Side-chain replacements in a minibinder against a MarR family regulator

A phenylalanine on one helix was the most distinctive residue of the site, offering an aromatic ring among mostly polar and basic neighbours. Beside that helix lay short strands and a loop bearing a proline, a leucine and several polar side chains. The target was a MarR family winged helix-turn-helix transcriptional regulator from Maritalea, possibly a single domain of it, and the binder was a 67-residue miniprotein. Nothing was tested at the bench, and every structure and effect on binding described here was computed.

Target sequence: MAKKTENTLLFALIEAGALSRQAALAPLRELGLLPGDDAILLWLNGNPETEFSEMVFELGLEKQTLRTVLFRFQNTGLVTCVPTQNTNDLDVSLTEGGQRLIDALEHHWRTLDKQLRAQLQPKKSKKLKKALHKLADSF

Starting binder sequence: GYEINSQGEYVLLGTDEPELPPEVRALLERAAREGRRVVIQAWSDEAYEALAERYRDNPRFQVVNLA

Here is the predicted structure of the unmutated complex.
Amino acid sequence: MAKKTENTLLFALIEAGALSRQAALAPLRELGLLPGDDAILLWLNGNPETEFSEMVFELGLEKQTLRTVLFRFQNTGLVTCVPTQNTNDLDVSLTEGGQRLIDALEHHWRTLDKQLRAQLQPKKSKKLKKALHKLADSF
Amino acid sequence: GYEINSQGEYVLLGTDEPELPPEVRALLERAAREGRRVVIQAWSDEAYEALAERYRDNPRFQVVNLA
């Protein structure tokens, strides 16, 4: 039984992306994180003094989703949320513990990237990156 | 529903209900009397209105509308 759709360039890209994402997220459970938490923590690492309302706008998240994640991050010591003078907002900042967790994730990602490049050889890795950039520009 | 957490000098409550169970209310008010700060994240406008009014005059309470 041939699955012609699964043998297309499109589905090869979907599968490789999904498997790469799965590998990138592999340590989250051990670190006490859920899928998606890594994106919010990375945002905070790049935006160390921010507000809840700014995060909703910039991340494009539903308020319910973000407040649930931030409540959990406070419970585990990854962020500090302090009420602002505005009763409808919070000042949000990453803690030292949150920074250490992000550093661990980035180390994992660098290790994974080295492993991927070793599997593809340097020449093929460069060609693949170039092709992926070209595809990203066309979407 | 509600969720509660205690970290250092803060007690955190998140809720969408305007009326807290009596035992939860007593716990929060005791924490405030003991000098801790109580932060209530209201997850509905109804919860915000009721809880902000209830604790209007207590400086240990801060109620934030995240509805």

The starting binder met the target's Phe71, Gln74 and Asn75 with its N-terminal region. Its second and third strands lay against the target's Pro83, and its C-terminal residues ran past Thr87 and Leu90 towards Arg67 and Lys63. Each round made a pair of replacements in the working design, the best obtained up to that point, and was judged against it.

The first round put valine in place of the binder's Leu12 and isoleucine in place of Gln41, both on strands. Leu12 had rested on the target's Phe71 and Gln74, while Gln41 only grazed those residues and Leu90. Relative to the working design, predicted binding deteriorated sharply. No reliable pose emerged, so new contacts could not be read. Both incoming residues branch at the beta carbon, which may have been awkward so close to Phe71.

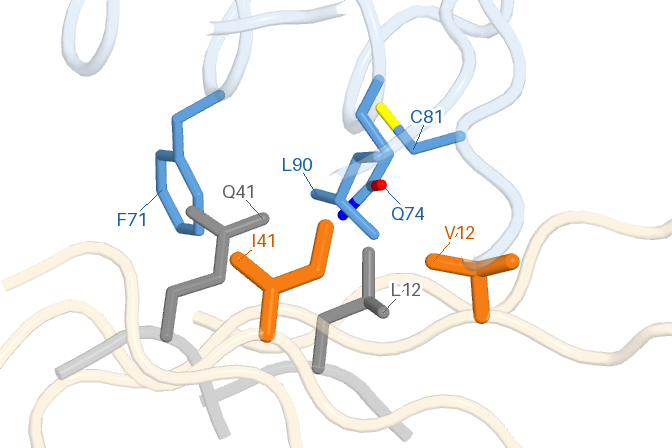
Isoleucine in place of Gln41 and valine in place of Leu12 near the target's Phe71, Gln74 and Leu90, with old side chains gray, new ones orange and target residues blue. Throughout, dashed lines are the polar contacts of just the one model drawn; the text follows the consensus of the predictions, so the two can differ.

Round two placed lysine at the binder's Tyr48, on its second helix, and glutamate at its terminal Ala67. The tyrosine had packed against and hydrogen-bonded to the target's Thr87, and the alanine had made a backbone hydrogen bond to Lys63. According to the prediction, this variant bound far worse, and it could not be placed with confidence. Losing the ring against Thr87 was a plausible cause, though not an isolated one.

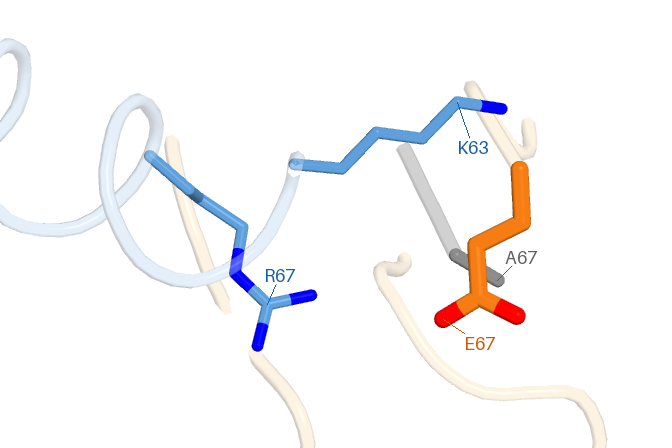
Glutamate in place of the binder's Ala67, with the target's Lys63 and Arg67.

Round three introduced glutamate in place of Asn65 and methionine in place of Leu66. Asn65, on the third strand, had paired backbone to backbone with the target's Thr87. Leu66 had touched Phe52, Arg67 and Leu90, with a backbone hydrogen bond to Arg67. Were the pair adopted, the target was expected to be held much more weakly. The pose was uncertain, but a negative charge near the target's Asp89 or a more flexible hydrophobic side chain could have been responsible.

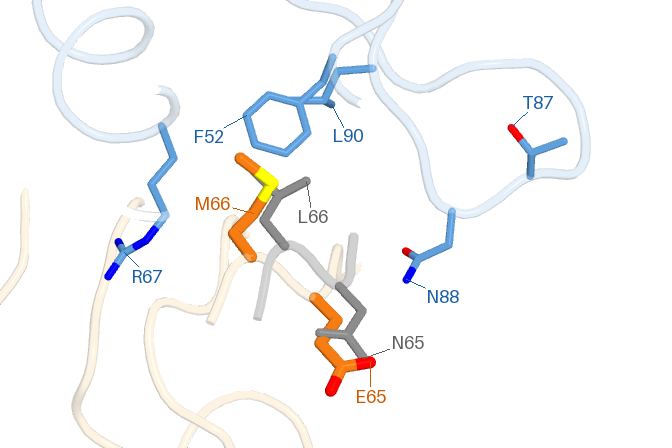
Methionine in place of Leu66 and glutamate in place of Asn65, with the target's Phe52, Arg67, Thr87 and Leu90.

In round four, valine replaced the loop residue Asn5, which had touched and hydrogen-bonded to the target's Asn75, and tyrosine replaced Gln41 at the edge of Phe71. Introducing them decreased predicted affinity and left no dependable pose. Valine has no side-chain group able to form a hydrogen bond, and tyrosine may have been too bulky.

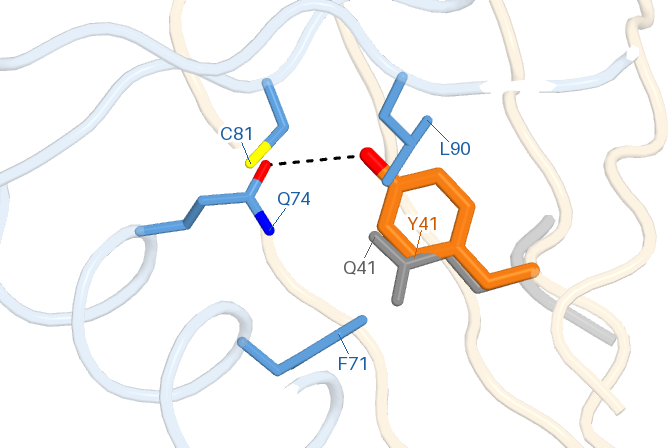
Tyrosine in place of Gln41, with the target's Phe71, Gln74 and Leu90.

Round five tried phenylalanine in place of Val39, which lay on the target's Pro83 from the second strand, and tyrosine in place of Trp43, a loop residue against Arg67. Modelled binding improved, and the variant became the working design. Phe39 reached Cys81 and Leu90 as well as Pro83, while Tyr43 stayed on Arg67. The binder's Gln41 gained a hydrogen bond to Gln74, although Tyr48 ceased packing on Thr87 and Gln62 left Pro83. The larger ring at position 39 probably covered the nonpolar strand surface better, but its effect could not be separated from that of Tyr43.

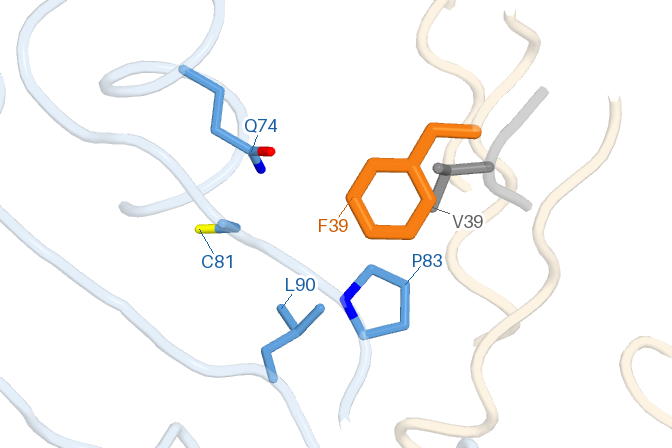
Phenylalanine in place of Val39, with the target's Cys81, Pro83 and Leu90.

Round six set histidine in place of Asn5, the partner of the target's Asn75, and alanine in place of Gly14, a first-strand residue that scarcely reached Phe71. The variant was predicted to bind worse than the working design. His5 kept the contacts with Asn75, Ala14 packed on Phe71, and Gln62 returned to Pro83. However, the hydrogen bonds from Gln41 to Gln74 and from Asn65 to Thr87 disappeared, suggesting that the binder had shifted at a cost.

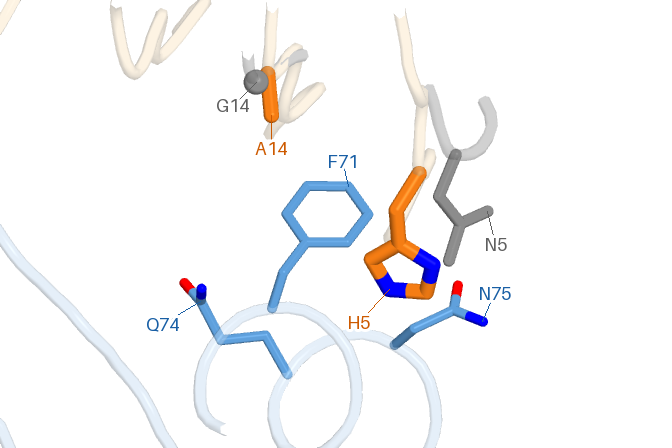
Histidine in place of Asn5 and alanine in place of Gly14, with the target's Phe71, Gln74 and Asn75.

Round seven combined histidine in place of Asn5, again opposite Asn75, with tyrosine in place of Leu51, a second-helix residue without a lasting target contact. With these adopted, the computed hold on the target would have been weaker. No trustworthy pose was found, and the contacts offered no explanation.

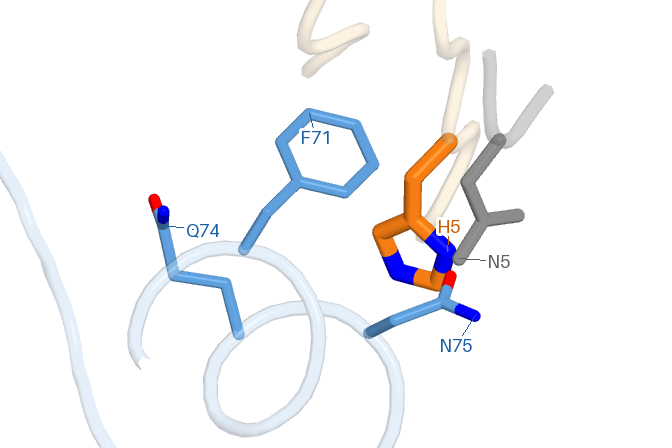
Histidine in place of Asn5, with the target's Phe71, Gln74 and Asn75.

In round eight, the same histidine at position 5 accompanied asparagine in place of Gln7, a loop residue with no stable target contact. The pair lowered predicted affinity. Asn7 remained out of contact, while His5 lay on the target's Phe71 and Asn75 without hydrogen-bonding to the latter. Gln41 also lost its bond to Gln74, so the added packing apparently did not repay the polar contacts.

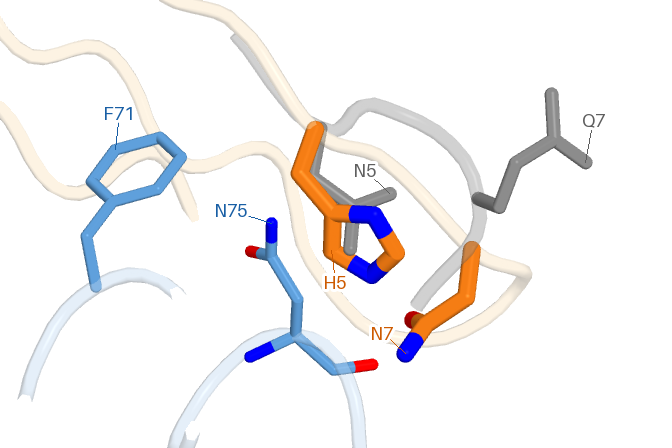
Histidine in place of Asn5 and asparagine in place of Gln7, with the target's Phe71 and Asn75.

Round nine used glutamine in place of Glu3, a loop residue lying on the target's Phe71, and isoleucine in place of Val64, which sat on the third strand among Pro83, Thr87, Asp89 and Leu90. Against the working design, computed binding fell steeply, with no credible pose. Valine's surroundings may have had no room for an extra carbon, though the lost charge at position 3 could also have mattered.

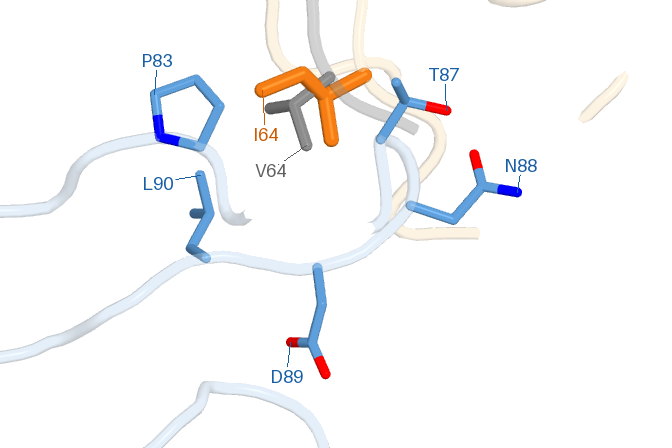
Isoleucine in place of Val64, with the target's Pro83, Thr87, Asp89 and Leu90.

Round ten put arginine in place of Tyr43, the ring against the target's Arg67, and alanine in place of Val64, between Pro83 and Leu90. The prediction had this variant binding far worse, without a settled pose. Arginine would have faced a like charge, and alanine would probably have underfilled the space that valine occupied.

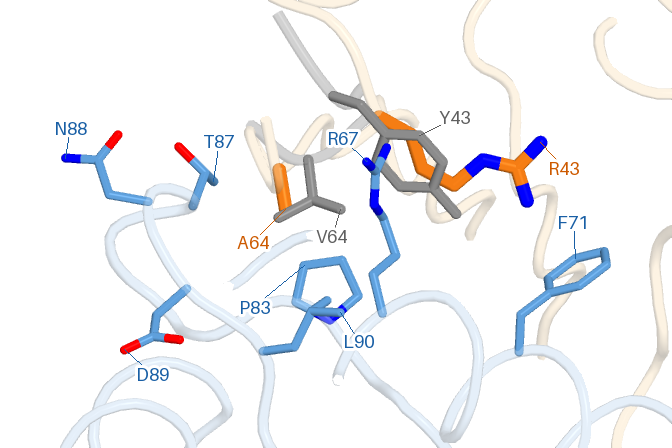
Alanine in place of Val64 and arginine in place of Tyr43, with the target's Arg67, Pro83 and Leu90.

Round eleven brought tyrosine in place of Leu12, on the target's Phe71 and Gln74, and threonine in place of Asn65, the backbone partner of Thr87. Had they been adopted, the expected grip would have been much weaker. The complex could not be modelled confidently. A large ring may have crowded Phe71, or threonine may have altered the backbone facing Thr87.

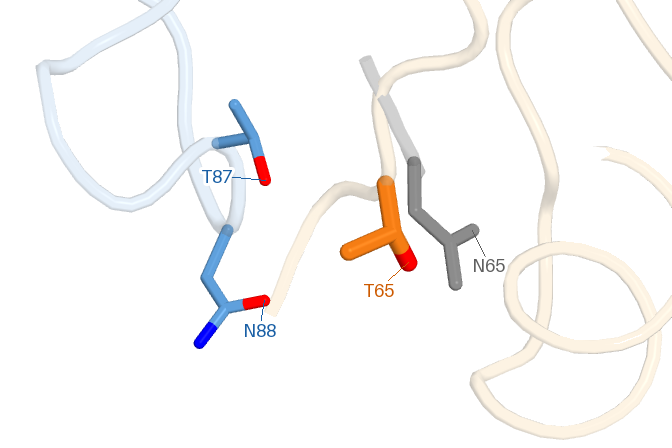
Threonine in place of Asn65, with the target's Thr87 and Asn88.

Round twelve paired histidine in place of Asn5, at the target's Asn75, with alanine in place of Leu12, against Phe71 and Gln74. Introducing them increased predicted affinity, and both were carried forward. His5 hydrogen-bonded to Asn75 and packed on Phe71 and Gln74, while Ala12 touched only Phe71. The binder's Tyr10 now lay on Thr80 and hydrogen-bonded to Gln74 and the backbone of Cys81, as Gln41 gave up its bond to Gln74. Since His5 had fared worse with other partners, the smaller residue at position 12 probably made room for it and for Tyr10. Alanine was never tried alone, however.

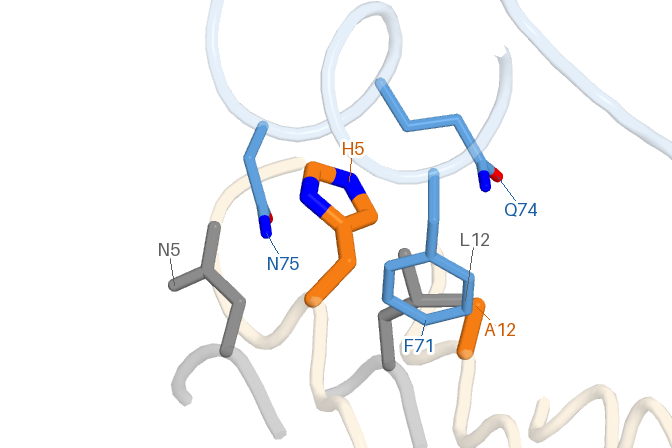
Histidine in place of Asn5 and alanine in place of Leu12, with the target's Phe71, Gln74 and Asn75.

Round thirteen tested tyrosine in place of Gln41, now packed on the target's Phe71 and Leu90, and phenylalanine in place of Gln62, on the third strand against Pro83. Relative to the new working design, modelled binding deteriorated greatly and the pose became unreliable. Both rings added bulk where the surfaces already met, which may have forced them apart.

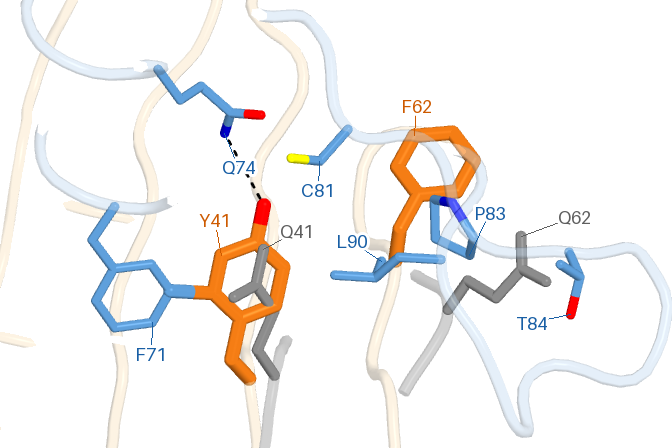
Tyrosine in place of Gln41 and phenylalanine in place of Gln62, with the target's Phe71, Pro83 and Leu90.

In round fourteen, glutamine replaced Leu13, a first-strand residue that only brushed the target's Phe71, and tyrosine replaced Val64, then against Asn88 and Asp89. According to the prediction, the variant bound far worse, and no convincing pose resulted. Tyrosine was probably too large for that loop, and a polar residue at position 13 may have weakened the binder's own packing.

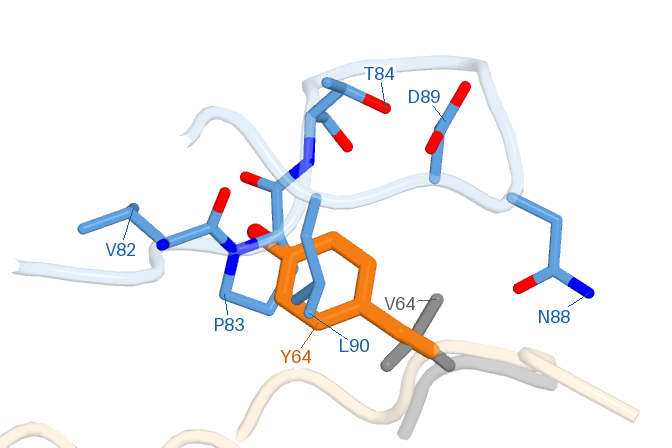
Tyrosine in place of Val64, laid onto the earlier design's pose, with the target's Pro83, Asn88 and Asp89.

Round fifteen placed glutamate at Leu13, on the margin of the target's Phe71, and isoleucine at Phe39, which covered Val82 and Pro83. With this pair, the target was expected to be held much more loosely. The binder's position was undetermined. Removing a flat ring from the proline, or charging a hydrophobic strand position, could each have done harm.

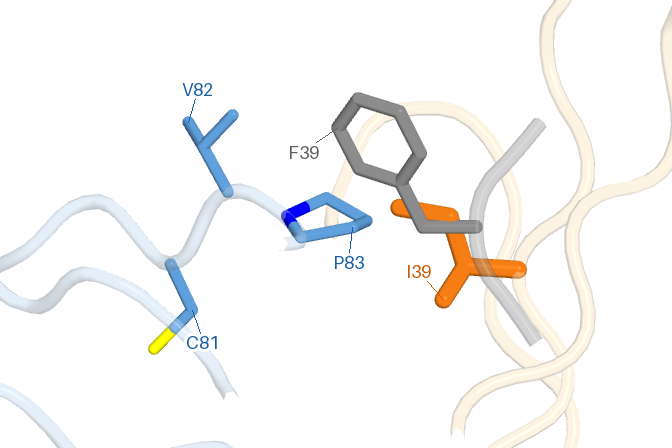
Isoleucine in place of Phe39, with the target's Cys81, Val82 and Pro83.

Round sixteen tried glycine in place of Ala12, which packed on the target's Phe71, and alanine in place of Gly14, which hardly touched it. The exchange greatly reduced predicted affinity. Ala14 met Phe71, but Gly12 had no persistent contact, and Tyr10 lost its hold on Gln74, Thr80 and Cys81. Moving the methyl group along the strand apparently changed how the binder sat on the ring. Glycine may also have loosened the strand.

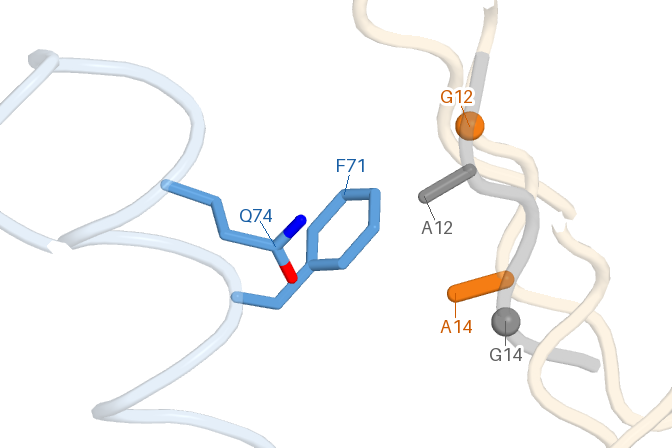
Alanine in place of Gly14 and glycine in place of Ala12, with the target's Phe71 and Gln74.

Round seventeen introduced glutamate in place of Tyr43, against the target's Arg67, and histidine in place of Val64, against Asn88 and Asp89. Computed binding deteriorated severely, leaving no secure pose. A charge complementary to Arg67 was thus insufficient in this pairing. The lost aromatic surface, or another poor fit at position 64, may have outweighed it.

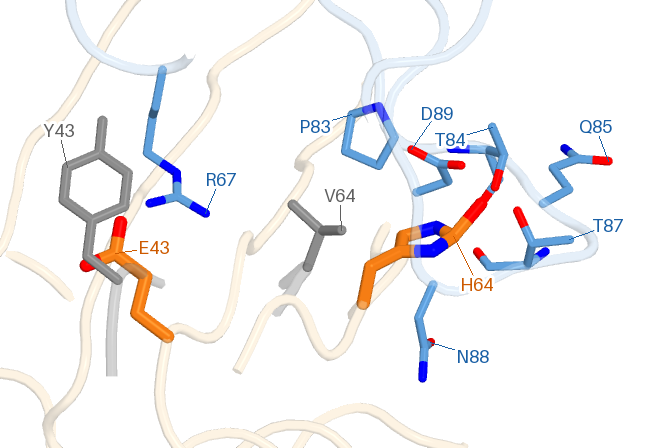
Histidine in place of Val64 and glutamate in place of Tyr43, with the target's Arg67, Asn88 and Asp89.

Round eighteen put phenylalanine in place of Leu13, at the fringe of the target's Phe71, and glutamate in place of Ala67, whose backbone bonded to Lys63. This variant was predicted to bind better and became the working design. Phe13 still only skimmed Phe71, and Glu67 kept the backbone bond. Elsewhere, the binder's Glu3 hydrogen-bonded to Thr68, the backbone of Ile4 bonded to Asn75, and His5 packed on Asn75, while Leu66 parted from Arg67. The replacements' own contacts did not explain the gain. Phe13 may have reseated the N-terminal region, and Glu67 may have suited the nearby basic residues. Its presence here also pointed to Lys48 as the likelier fault in round two.

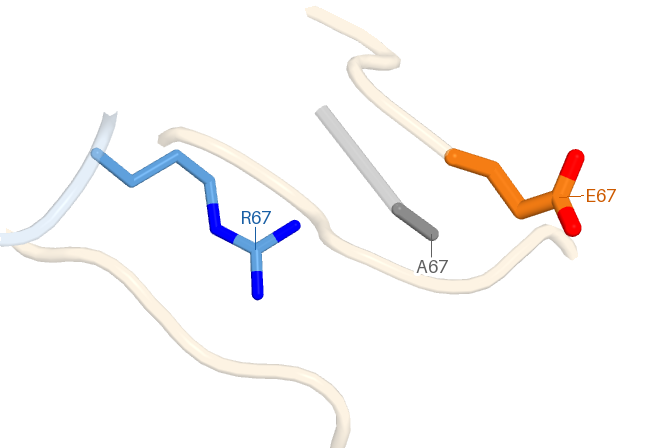
Glutamate in place of the binder's Ala67, with the target's Arg67.

Round nineteen used methionine in place of Gln41, on the target's Phe71 and Leu90, and tyrosine in place of Leu66, on Asp89 and Leu90. Were these adopted, the predicted hold would be far weaker. No well-defined pose remained. Methionine removed an amide near Gln74, and tyrosine may have overfilled the space beside Leu90.

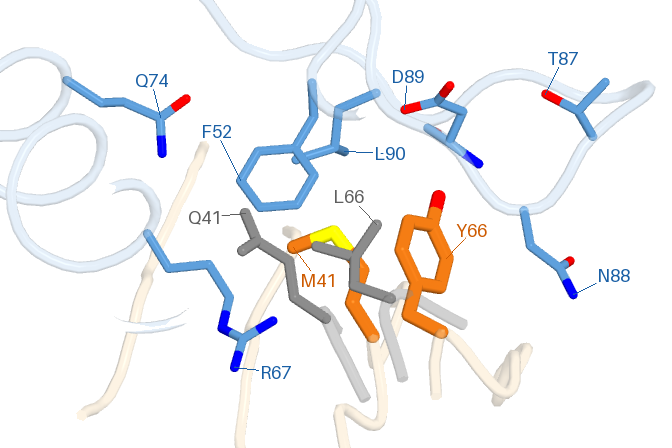
Tyrosine in place of Leu66 and methionine in place of Gln41, with the target's Gln74, Asp89 and Leu90.

The best design overall was that of round eighteen, carrying His5, Ala12, Phe13, Phe39, Tyr43 and Glu67. It was predicted to bind far better than the starting design, with a confidently modelled interface.

Final binder sequence: GYEIHSQGEYVAFGTDEPELPPEVRALLERAAREGRRVFIQAYSDEAYEALAERYRDNPRFQVVNLE

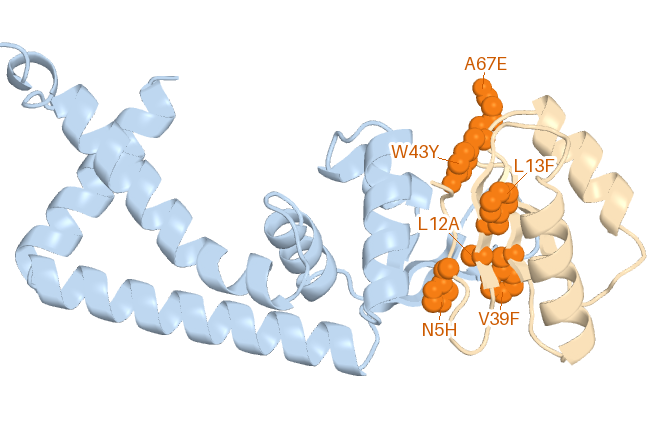
The whole final complex, with the target pale blue, the binder pale orange and the side chains that differ from the start as orange spheres.

Because replacements always came in pairs, the preferences at single positions remained inferences. Around the target's Phe71, Gln74 and Asn75, the predictions favored a small alanine at binder position 12 together with a ring capable of hydrogen bonding, histidine, at position 5. That combination came with Tyr10 reaching Gln74, Thr80 and Cys81. They also favored keeping Glu3, Gly14 and Gln41, and a hydrophobic residue at position 13. Along the target's strands and loop, they favored an aromatic ring at position 39 over Pro83 with Gln62 nearby, valine at 64, leucine at 66 against Leu90, and Tyr48 and the backbone of Asn65 bonded to Thr87. The target's Arg67 was best met by an aromatic residue at position 43, and an acidic residue was accepted at the terminus near Lys63. The changes to avoid, on these predictions, were a charge at 43 or 48, a polar residue at 13, glycine or a large ring at 12, hydrophobic or aromatic replacements for Gln41, and either enlarging or shrinking Val64.